Designing a Minibinder for a Bacterial Rpb5 Domain Protein

The target is a bacterial protein containing an RNA polymerase subunit H/Rpb5 C-terminal domain. The binding site spans a helix near its N-terminus and the neighboring strands and loops. The binder is a helical protein of 64 residues.

Target sequence: MDDPHHAMWEKALENLQLMMLNRGYVFLRKKDDVYLIYGNTDNQKIIVWCYEAEKLNIDGIKEFICVLEKDRYRHGIIIYQNTMTSSTKKVLDNLYKFCIELFLLKELQYDLTKFRYFCVHEKMNPEQAKQVREKFGTSLPNMLKTDVVSRYYHFQKNDVIRIVRRNGTITYRVVK

Starting binder: RRFDWERVLIAGLDPEFRRAITELARKTGKSVMAVYEEMLAIAQRQGRLNKEALIELAKEELRR

Predicted structure:
Amino acid sequence: MDDPHHAMWEKALENLQLMMLNRGYVFLRKKDDVYLIYGNTDNQKIIVWCYEAEKLNIDGIKEFICVLEKDRYRHGIIIYQNTMTSSTKKVLDNLYKFCIELFLLKELQYDLTKFRYFCVHEKMNPEQAKQVREKFGTSLPNMLKTDVVSRYYHFQKNDVIRIVRRNGTITYRVVK
Amino acid sequence: RRFDWERVLIAGLDPEFRRAITELARKTGKSVMAVYEEMLAIAQRQGRLNKEALIELAKEELRR
């Protein structure tokens, strides 16, 4: 009989795997049963921390920072269950040395790309972005870095994003 | 006891790749994870650590 809590983690990790593949990252290995290591063709790595404790606190964050420094990661993802303290959130937001993404366990229960109205999004490379900016100038609409799609692909400020609409129309946005 | 990572990994793979490494595992008597790790090692050695390269490698190995 499956434990519902265990099933939630397995679903979240399935959807994490899909998300990482859609970012161009493949699974490399587990570490210490709680870390998943992903890598891409450019030898960039992301460490994913499966944080099973009830509350994400500063002591937990200190442990993660030690892992990031020891193993030379600059980019981490924390999957956490319920809450974190506001002081913990502030510490994470002010860690300029590292890029740390946060995902609730519950938001990883679904694959964003399967939503009925999901449109294909693609980040333009520098040459493509230059061509788009030359063609459309300052008339490009925005999308937020905090948008759920931006978080899914980890889009950064000033990225130019190509969107294929349901009717086949191509539009572009700039991440803010 | 931890998550059944093999099941999670397989469920999150591209369907074409999943079919290829599952068939390779059956033909060779290896686990699916052992086949996956072999494909990773080859892709890494070739400087092509991405989904498309892994699919191509698995399909090529099936033809042998």

All structures and binding outcomes here come from a computer model's assessment of predicted interfaces, not from measurement.

At the start, binder F3, W5 and V8 lie along the target helix, and binder R7 pairs with target E10. Binder Y36, L40 and L49 meet the strand carrying target V26, F27 and L28. Every change is made in the binder, and each mutant is built on and compared with the best design so far, called the reference.

1. R48S shortens a loop arginine that only grazes target T41. Predicted binding is unchanged, and the reference stays. Serine makes the same marginal contact, so the long, charged side chain appears to contribute little.

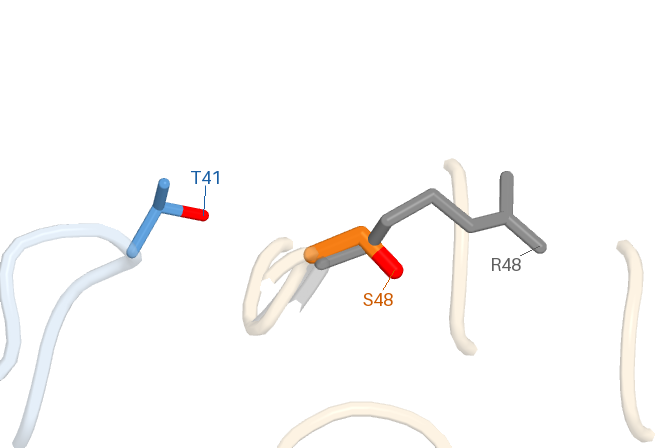
Binder change R48S beside target T41, with the old side chain in gray, the new one in orange and the target in blue. Here and below, any dashes link polar atoms that lie close in one sampled model; only those that persist from model to model count as bonds in the text.

2. R7G and L54V are made together. Binder R7, in helix 1, forms a salt bridge with target E10, while L54, in helix 4, rests against target V26. Predicted affinity decreases sharply, and the pair is dropped. The model finds no reliable bound arrangement. Glycine cannot form the salt bridge and valine has less reach than leucine, but their effects cannot be separated.

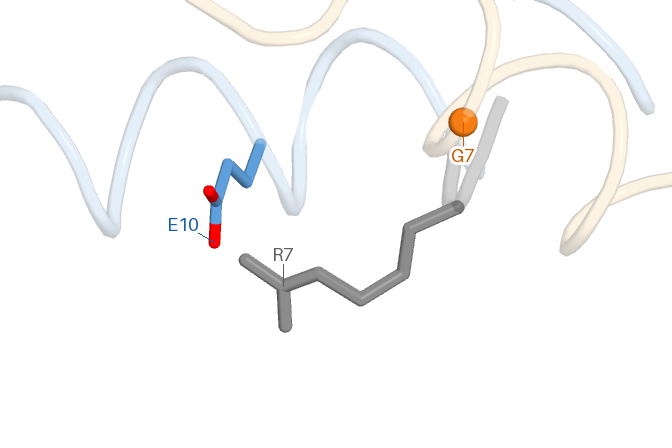
Binder change R7G near target E10.

3. R1K exchanges one positive residue for another at the binder's N-terminus, where arginine brushes target H6. The model predicts much the same binding, so the reference is retained. Lysine makes no persistent contact, although binder R2 now touches target E52. The original contact was probably too slight to be missed.

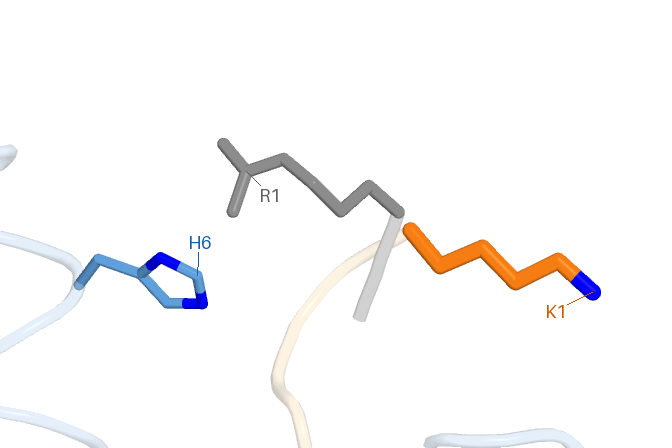
Binder change R1K near target H6.

4. V8I adds a carbon to a helix 1 side chain that lies against target E10, L13 and E14. Predicted binding is improved, and this mutant becomes the reference. Isoleucine meets the same three residues. It may fit them somewhat differently, but the contacts alone do not explain the gain.

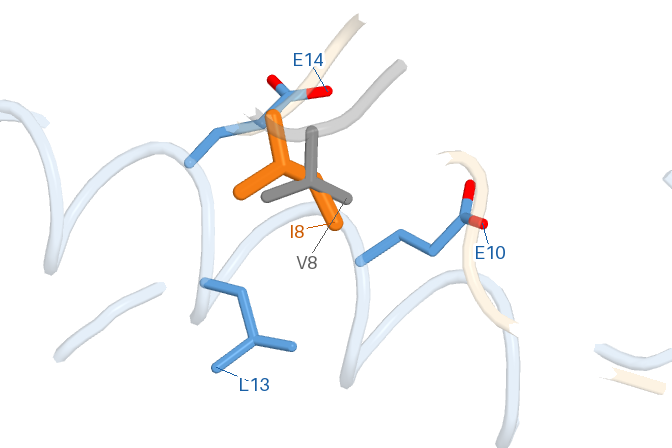
Binder change V8I with target E10, L13 and E14.

5. F3L and R48V alter two binder loops. F3 lies across target H6, W9, E10 and L13, whereas R48 merely skims target T41. The mutant is less likely to bind, by the model, and is set aside. Leucine keeps only H6 and W9, and valine remains marginal at T41. Binder A11, L49 and K51 also lose contacts with target E14, L28 and L21, respectively. Since position 48 tolerated serine, loss of the broad aromatic ring is the likelier cause, though neither change is isolated.

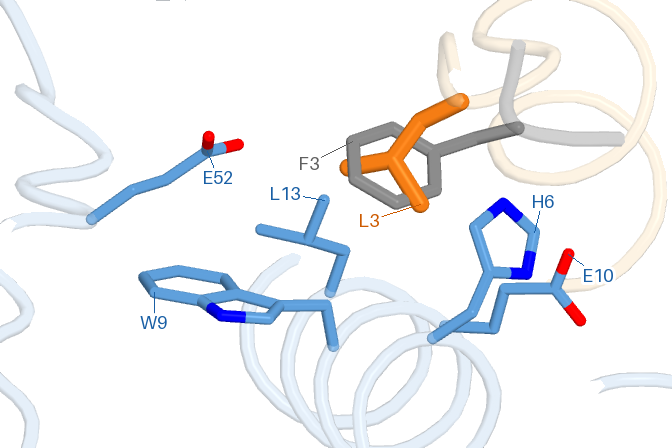
Binder change F3L with target H6, W9, E10, L13 and E52.

6. L49E puts a negative charge in the loop before helix 4. The leucine there nestles against target V26, L28, G39 and N40, and its backbone hydrogen-bonds to target T41. The change is predicted to diminish binding greatly and is rejected. No dependable pose emerges. Pressing a carboxylate against valine and leucine probably costs hydration without supplying a charged partner.

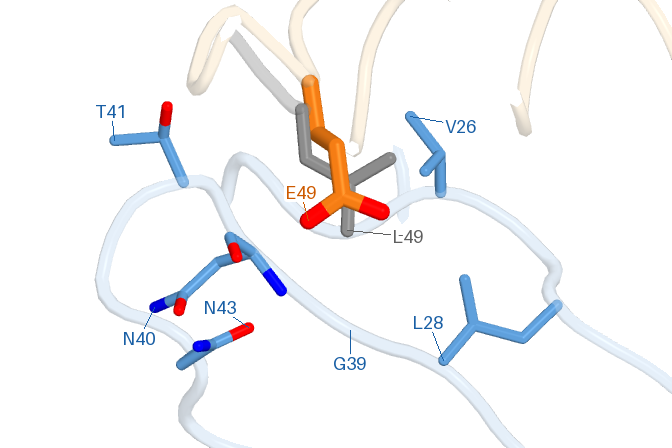
Binder change L49E, overlaid on the reference pose, with target V26, L28, G39, N40, T41 and N43.

7. L49Y replaces the same leucine, seated by target V26 and L28, with an aromatic residue. Predicted affinity falls steeply, and leucine stays. Again the model cannot place the binder with confidence. Tyrosine is uncharged, so charge cannot be the only difficulty at this position. Its bulk or its hydroxyl may be a poor match.

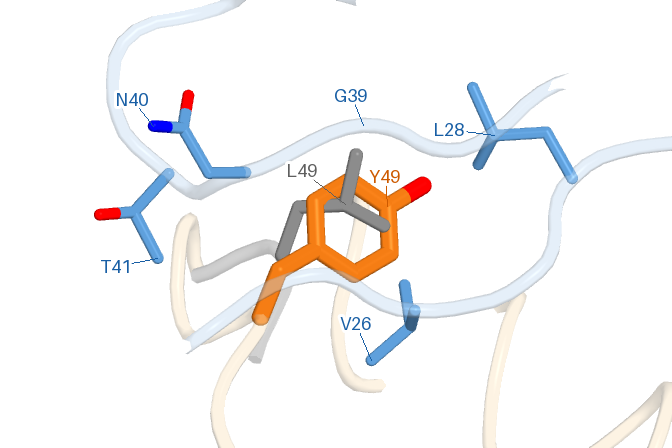
Binder change L49Y with target V26, L28, G39, N40 and T41.

8. R1D and L49F combine a charge reversal at the terminus, which grazes target H6, with a purely nonpolar ring in place of the leucine by target V26 and L28. By the model, this mutant is far less likely to bind, and it is discarded. Its placement is uncertain. R1D may contribute, but the shared outcome of glutamate, tyrosine and phenylalanine suggests that position 49 needs leucine's shape as well as its hydrophobicity.

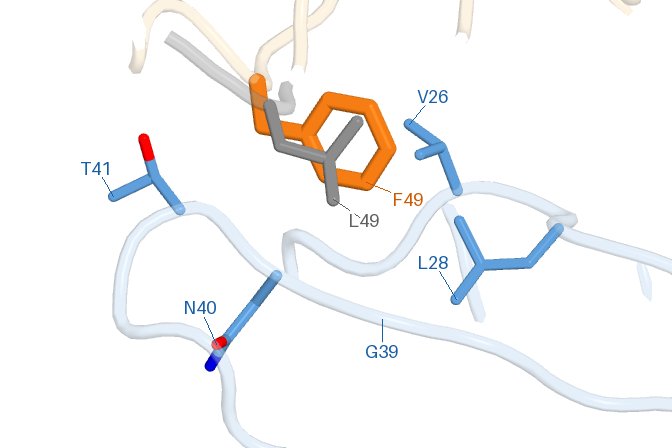
Binder change L49F, overlaid on the reference pose, with target V26, L28, G39, N40 and T41.

9. L40F enlarges a helix 3 residue that sits against target L28. Predicted binding is greatly reduced, leaving the reference in place. No convincing complex is obtained. A rigid ring may crowd the spot where binder L40 and L49 both meet the target strand.

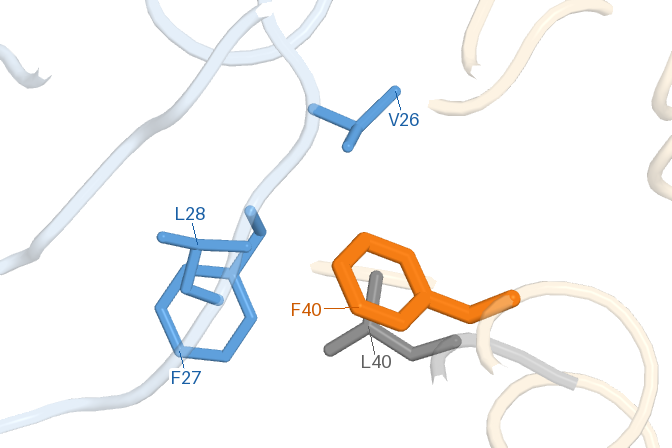
Binder change L40F with target V26, F27 and L28.

10. F3M substitutes a flexible chain for the ring covering target H6, W9, E10 and L13. The model predicts a large decrease in affinity, so phenylalanine is kept. Methionine reaches only W9 and L13, and binder K51 loses target L21. Like leucine, it covers less of the helix, which suggests that a broad, flat side chain suits this patch.

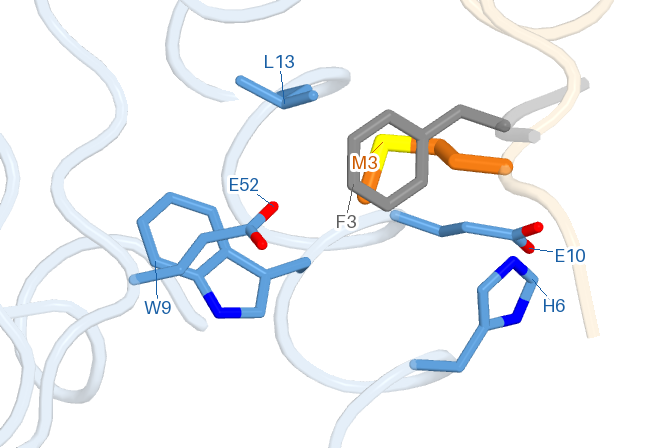
Binder change F3M with target H6, W9, E10, L13 and E52.

11. Q44D changes a helix 3 glutamine that lightly touches target N43. Predicted binding is reduced, and the change is not adopted. Aspartate has no lasting contact with the target. So faint a lost contact explains little, and aspartate's charge or its weaker preference for helices may matter more.

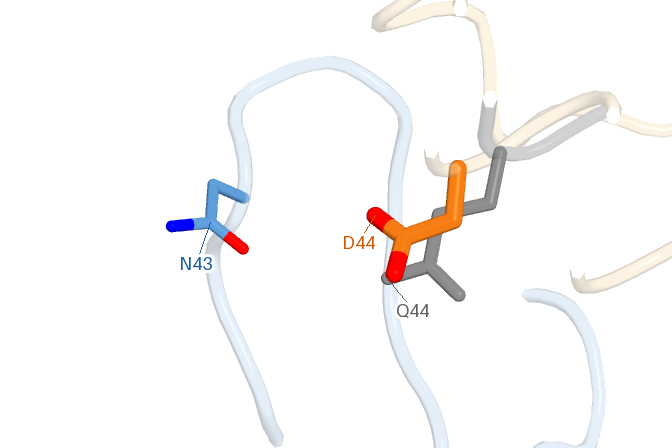
Binder change Q44D near target N43.

12. K51R alters a helix 4 lysine that leans on target L21. Predicted affinity holds about level, and the reference stands. Arginine keeps that contact, while binder A11 loses target E14. Both side chains have a hydrocarbon stem that can plausibly serve against leucine.

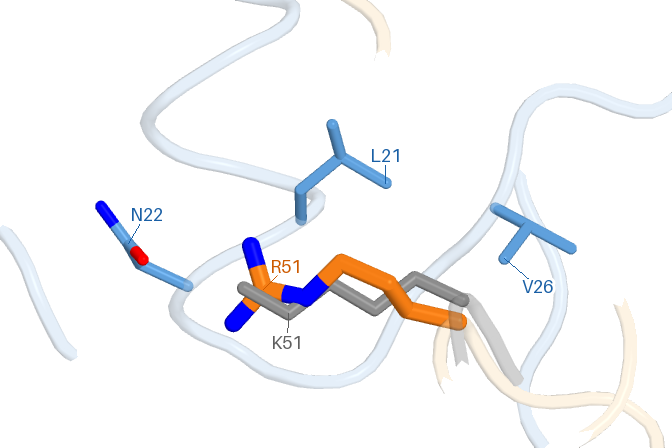
Binder change K51R with target L21, N22 and V26.

13. G47N adds a side chain to a loop glycine whose backbone hydrogen-bonds to target T41. The mutant is about as likely to bind, by the model, and is not carried forward. The hydrogen bond survives, although binder A11 and K51 lose target E14 and L21. Asparagine can adopt many of the turn conformations that glycine favors, which may explain the tolerance.

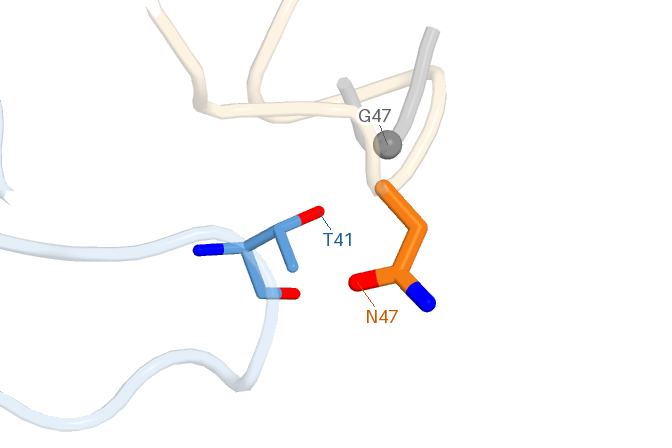
Binder change G47N beside target T41.

14. I8L is paired with K51R. Binder I8 contacts target E10, L13 and E14, and K51 contacts target L21. Together they are predicted to diminish binding severely, and neither is kept. Leucine retains E10 and L13, but both it and binder A11 lose E14. Arginine only skims target L21, N22 and V26. Because K51R alone was neutral, suspicion falls on I8L, whose different branching may shift helix 1 against the target.

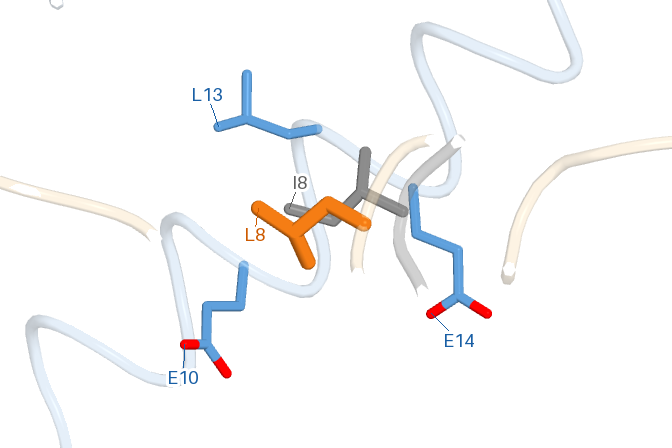
Binder change I8L with target E10, L13 and E14.

15. I8G removes the side chain lying against target E10, L13 and E14. Predicted affinity increases, making this the new reference. Glycine makes only glancing contact with those residues, but the neighboring binder L9 now reaches target L36. Removing bulk may let helix 1 settle differently. Size alone cannot be the rule, however, since isoleucine was preferred to the smaller valine.

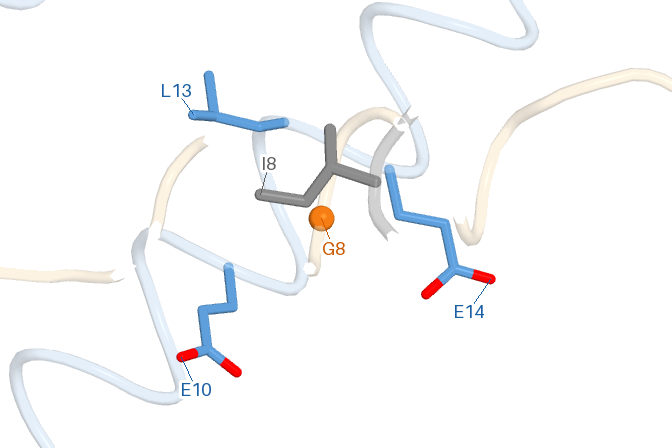
Binder change I8G with target E10, L13 and E14.

16. R1S and D14Q replace two charged binder residues with neutral, polar ones. R1 grazes target H6, and D14, in the loop after helix 1, grazes target L21. The pair is predicted to boost binding, and both changes enter the reference. Serine hydrogen-bonds to H6, glutamine stays at the fringe of L21, and binder L49 loses target G39. The new hydrogen bond is a plausible cause, but so is removing a charge beside a leucine, and neither change is tested alone.

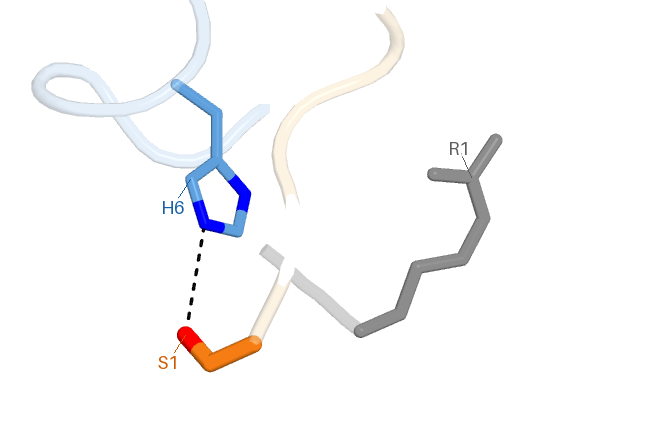
Binder change R1S beside target H6.

17. R2S and G12R remove one arginine and introduce another. Binder R2 lightly touches target H6 and D33, and G12, in helix 1, lies just within reach of target E14, Q17, L18 and L21. Predicted binding is much reduced, so the reference is unchanged. Serine makes no stable contact. The new arginine rests on target L18 and forms a salt bridge with E14, but also approaches the positive target residues K11 and K114. Binder R7 loses a salt bridge to target D2. Repulsion or crowding may outweigh the new ion pair, although R2S could share responsibility.

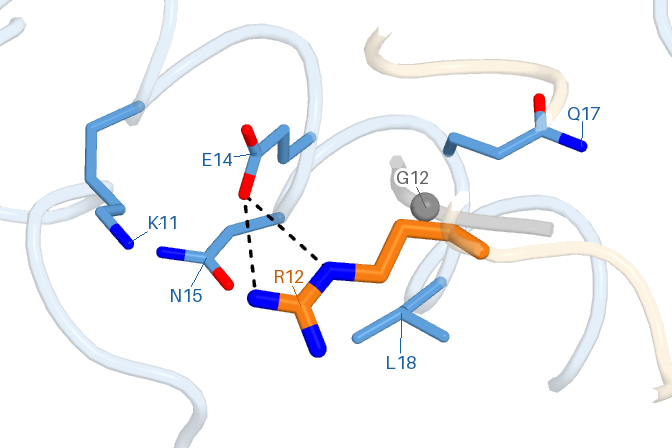
Binder change G12R with target K11, E14, N15, Q17 and L18.

18. A11R lengthens a helix 1 residue that touches target E14. The model sees no appreciable change in affinity, and alanine remains. Arginine lies against E14 without forming a salt bridge. The position seems to have room, but placing opposite charges near each other does not ensure that they pair.

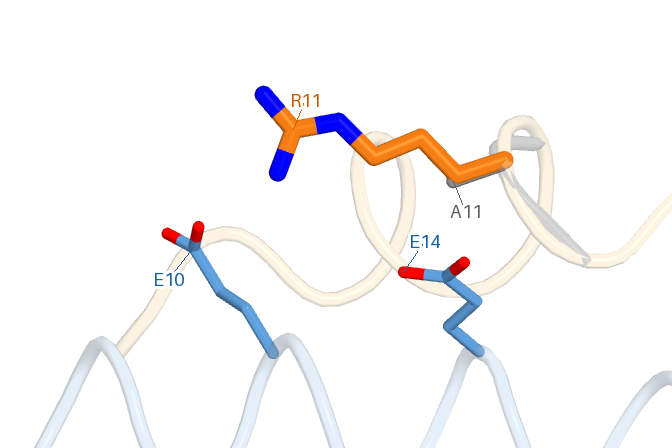
Binder change A11R with target E10 and E14.

19. G8I restores isoleucine where glycine skims target E10, L13 and E14, now alongside binder S1 and Q14. Predicted affinity decreases, and glycine is retained. Isoleucine again contacts all three residues. Binder F3 gains target E10 as binder D4 loses it, and binder W5 trades target F27 for L13 and L36. The side chain thus appears to reposition its neighbors, and the added contacts bring no predicted advantage.

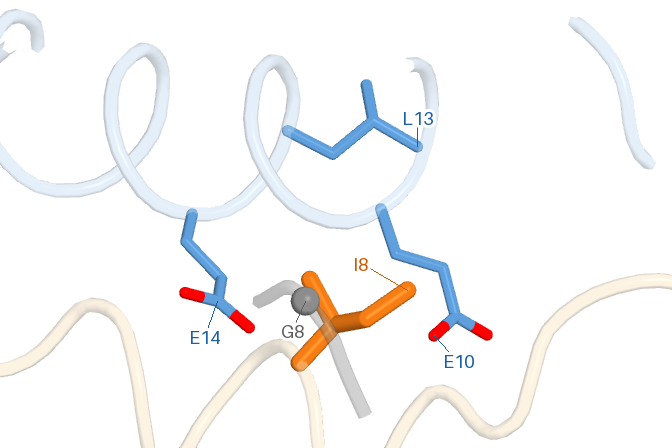
Binder change G8I with target E10, L13 and E14.

The best design is mutant 16, which differs from the start by R1S, V8G and D14Q. Its interface is modelled with confidence, and its predicted binding is greatly improved over that of the starting binder.

Final binder: SRFDWERGLIAGLQPEFRRAITELARKTGKSVMAVYEEMLAIAQRQGRLNKEALIELAKEELRR

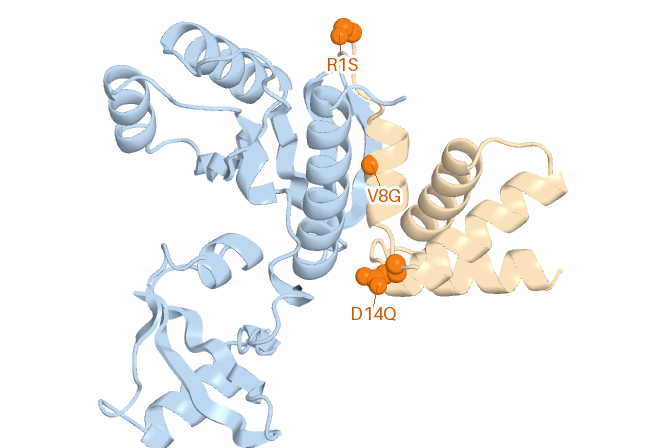
The final complex, with the target in pale blue, the binder in pale orange and side chains that differ from the start as orange spheres.

Along the target helix, the predictions favor phenylalanine at binder position 3, covering target H6, W9 and L13. Glycine is the best residue tried at position 8, where it may help binder L9 reach target L36. Binder R7 pairs with target D2 and E10, though its importance is never tested alone. Neutral, polar residues at positions 1 and 14 are favored as a pair.

Along the target strand, the predictions favor leucine at binder positions 40 and 49, against target L28 and, for L49, V26. The backbone of binder residues 47 and 49 hydrogen-bonds to target T41. Binder W5, M33 and Y36 gather around target F27 and L54 meets V26, but none is varied singly. Positions 11, 47, 48 and 51 accept certain substitutions without predicted gain.

The model disfavors nonaromatic replacements at position 3, rings at 40 or 49, glutamate at 49, aspartate at 44 and, less certainly, leucine at 8 and arginine at 12. Overall, the predictions favor closely fitting nonpolar side chains supported by backbone hydrogen bonds, with little bulk at position 8 where the two helices meet.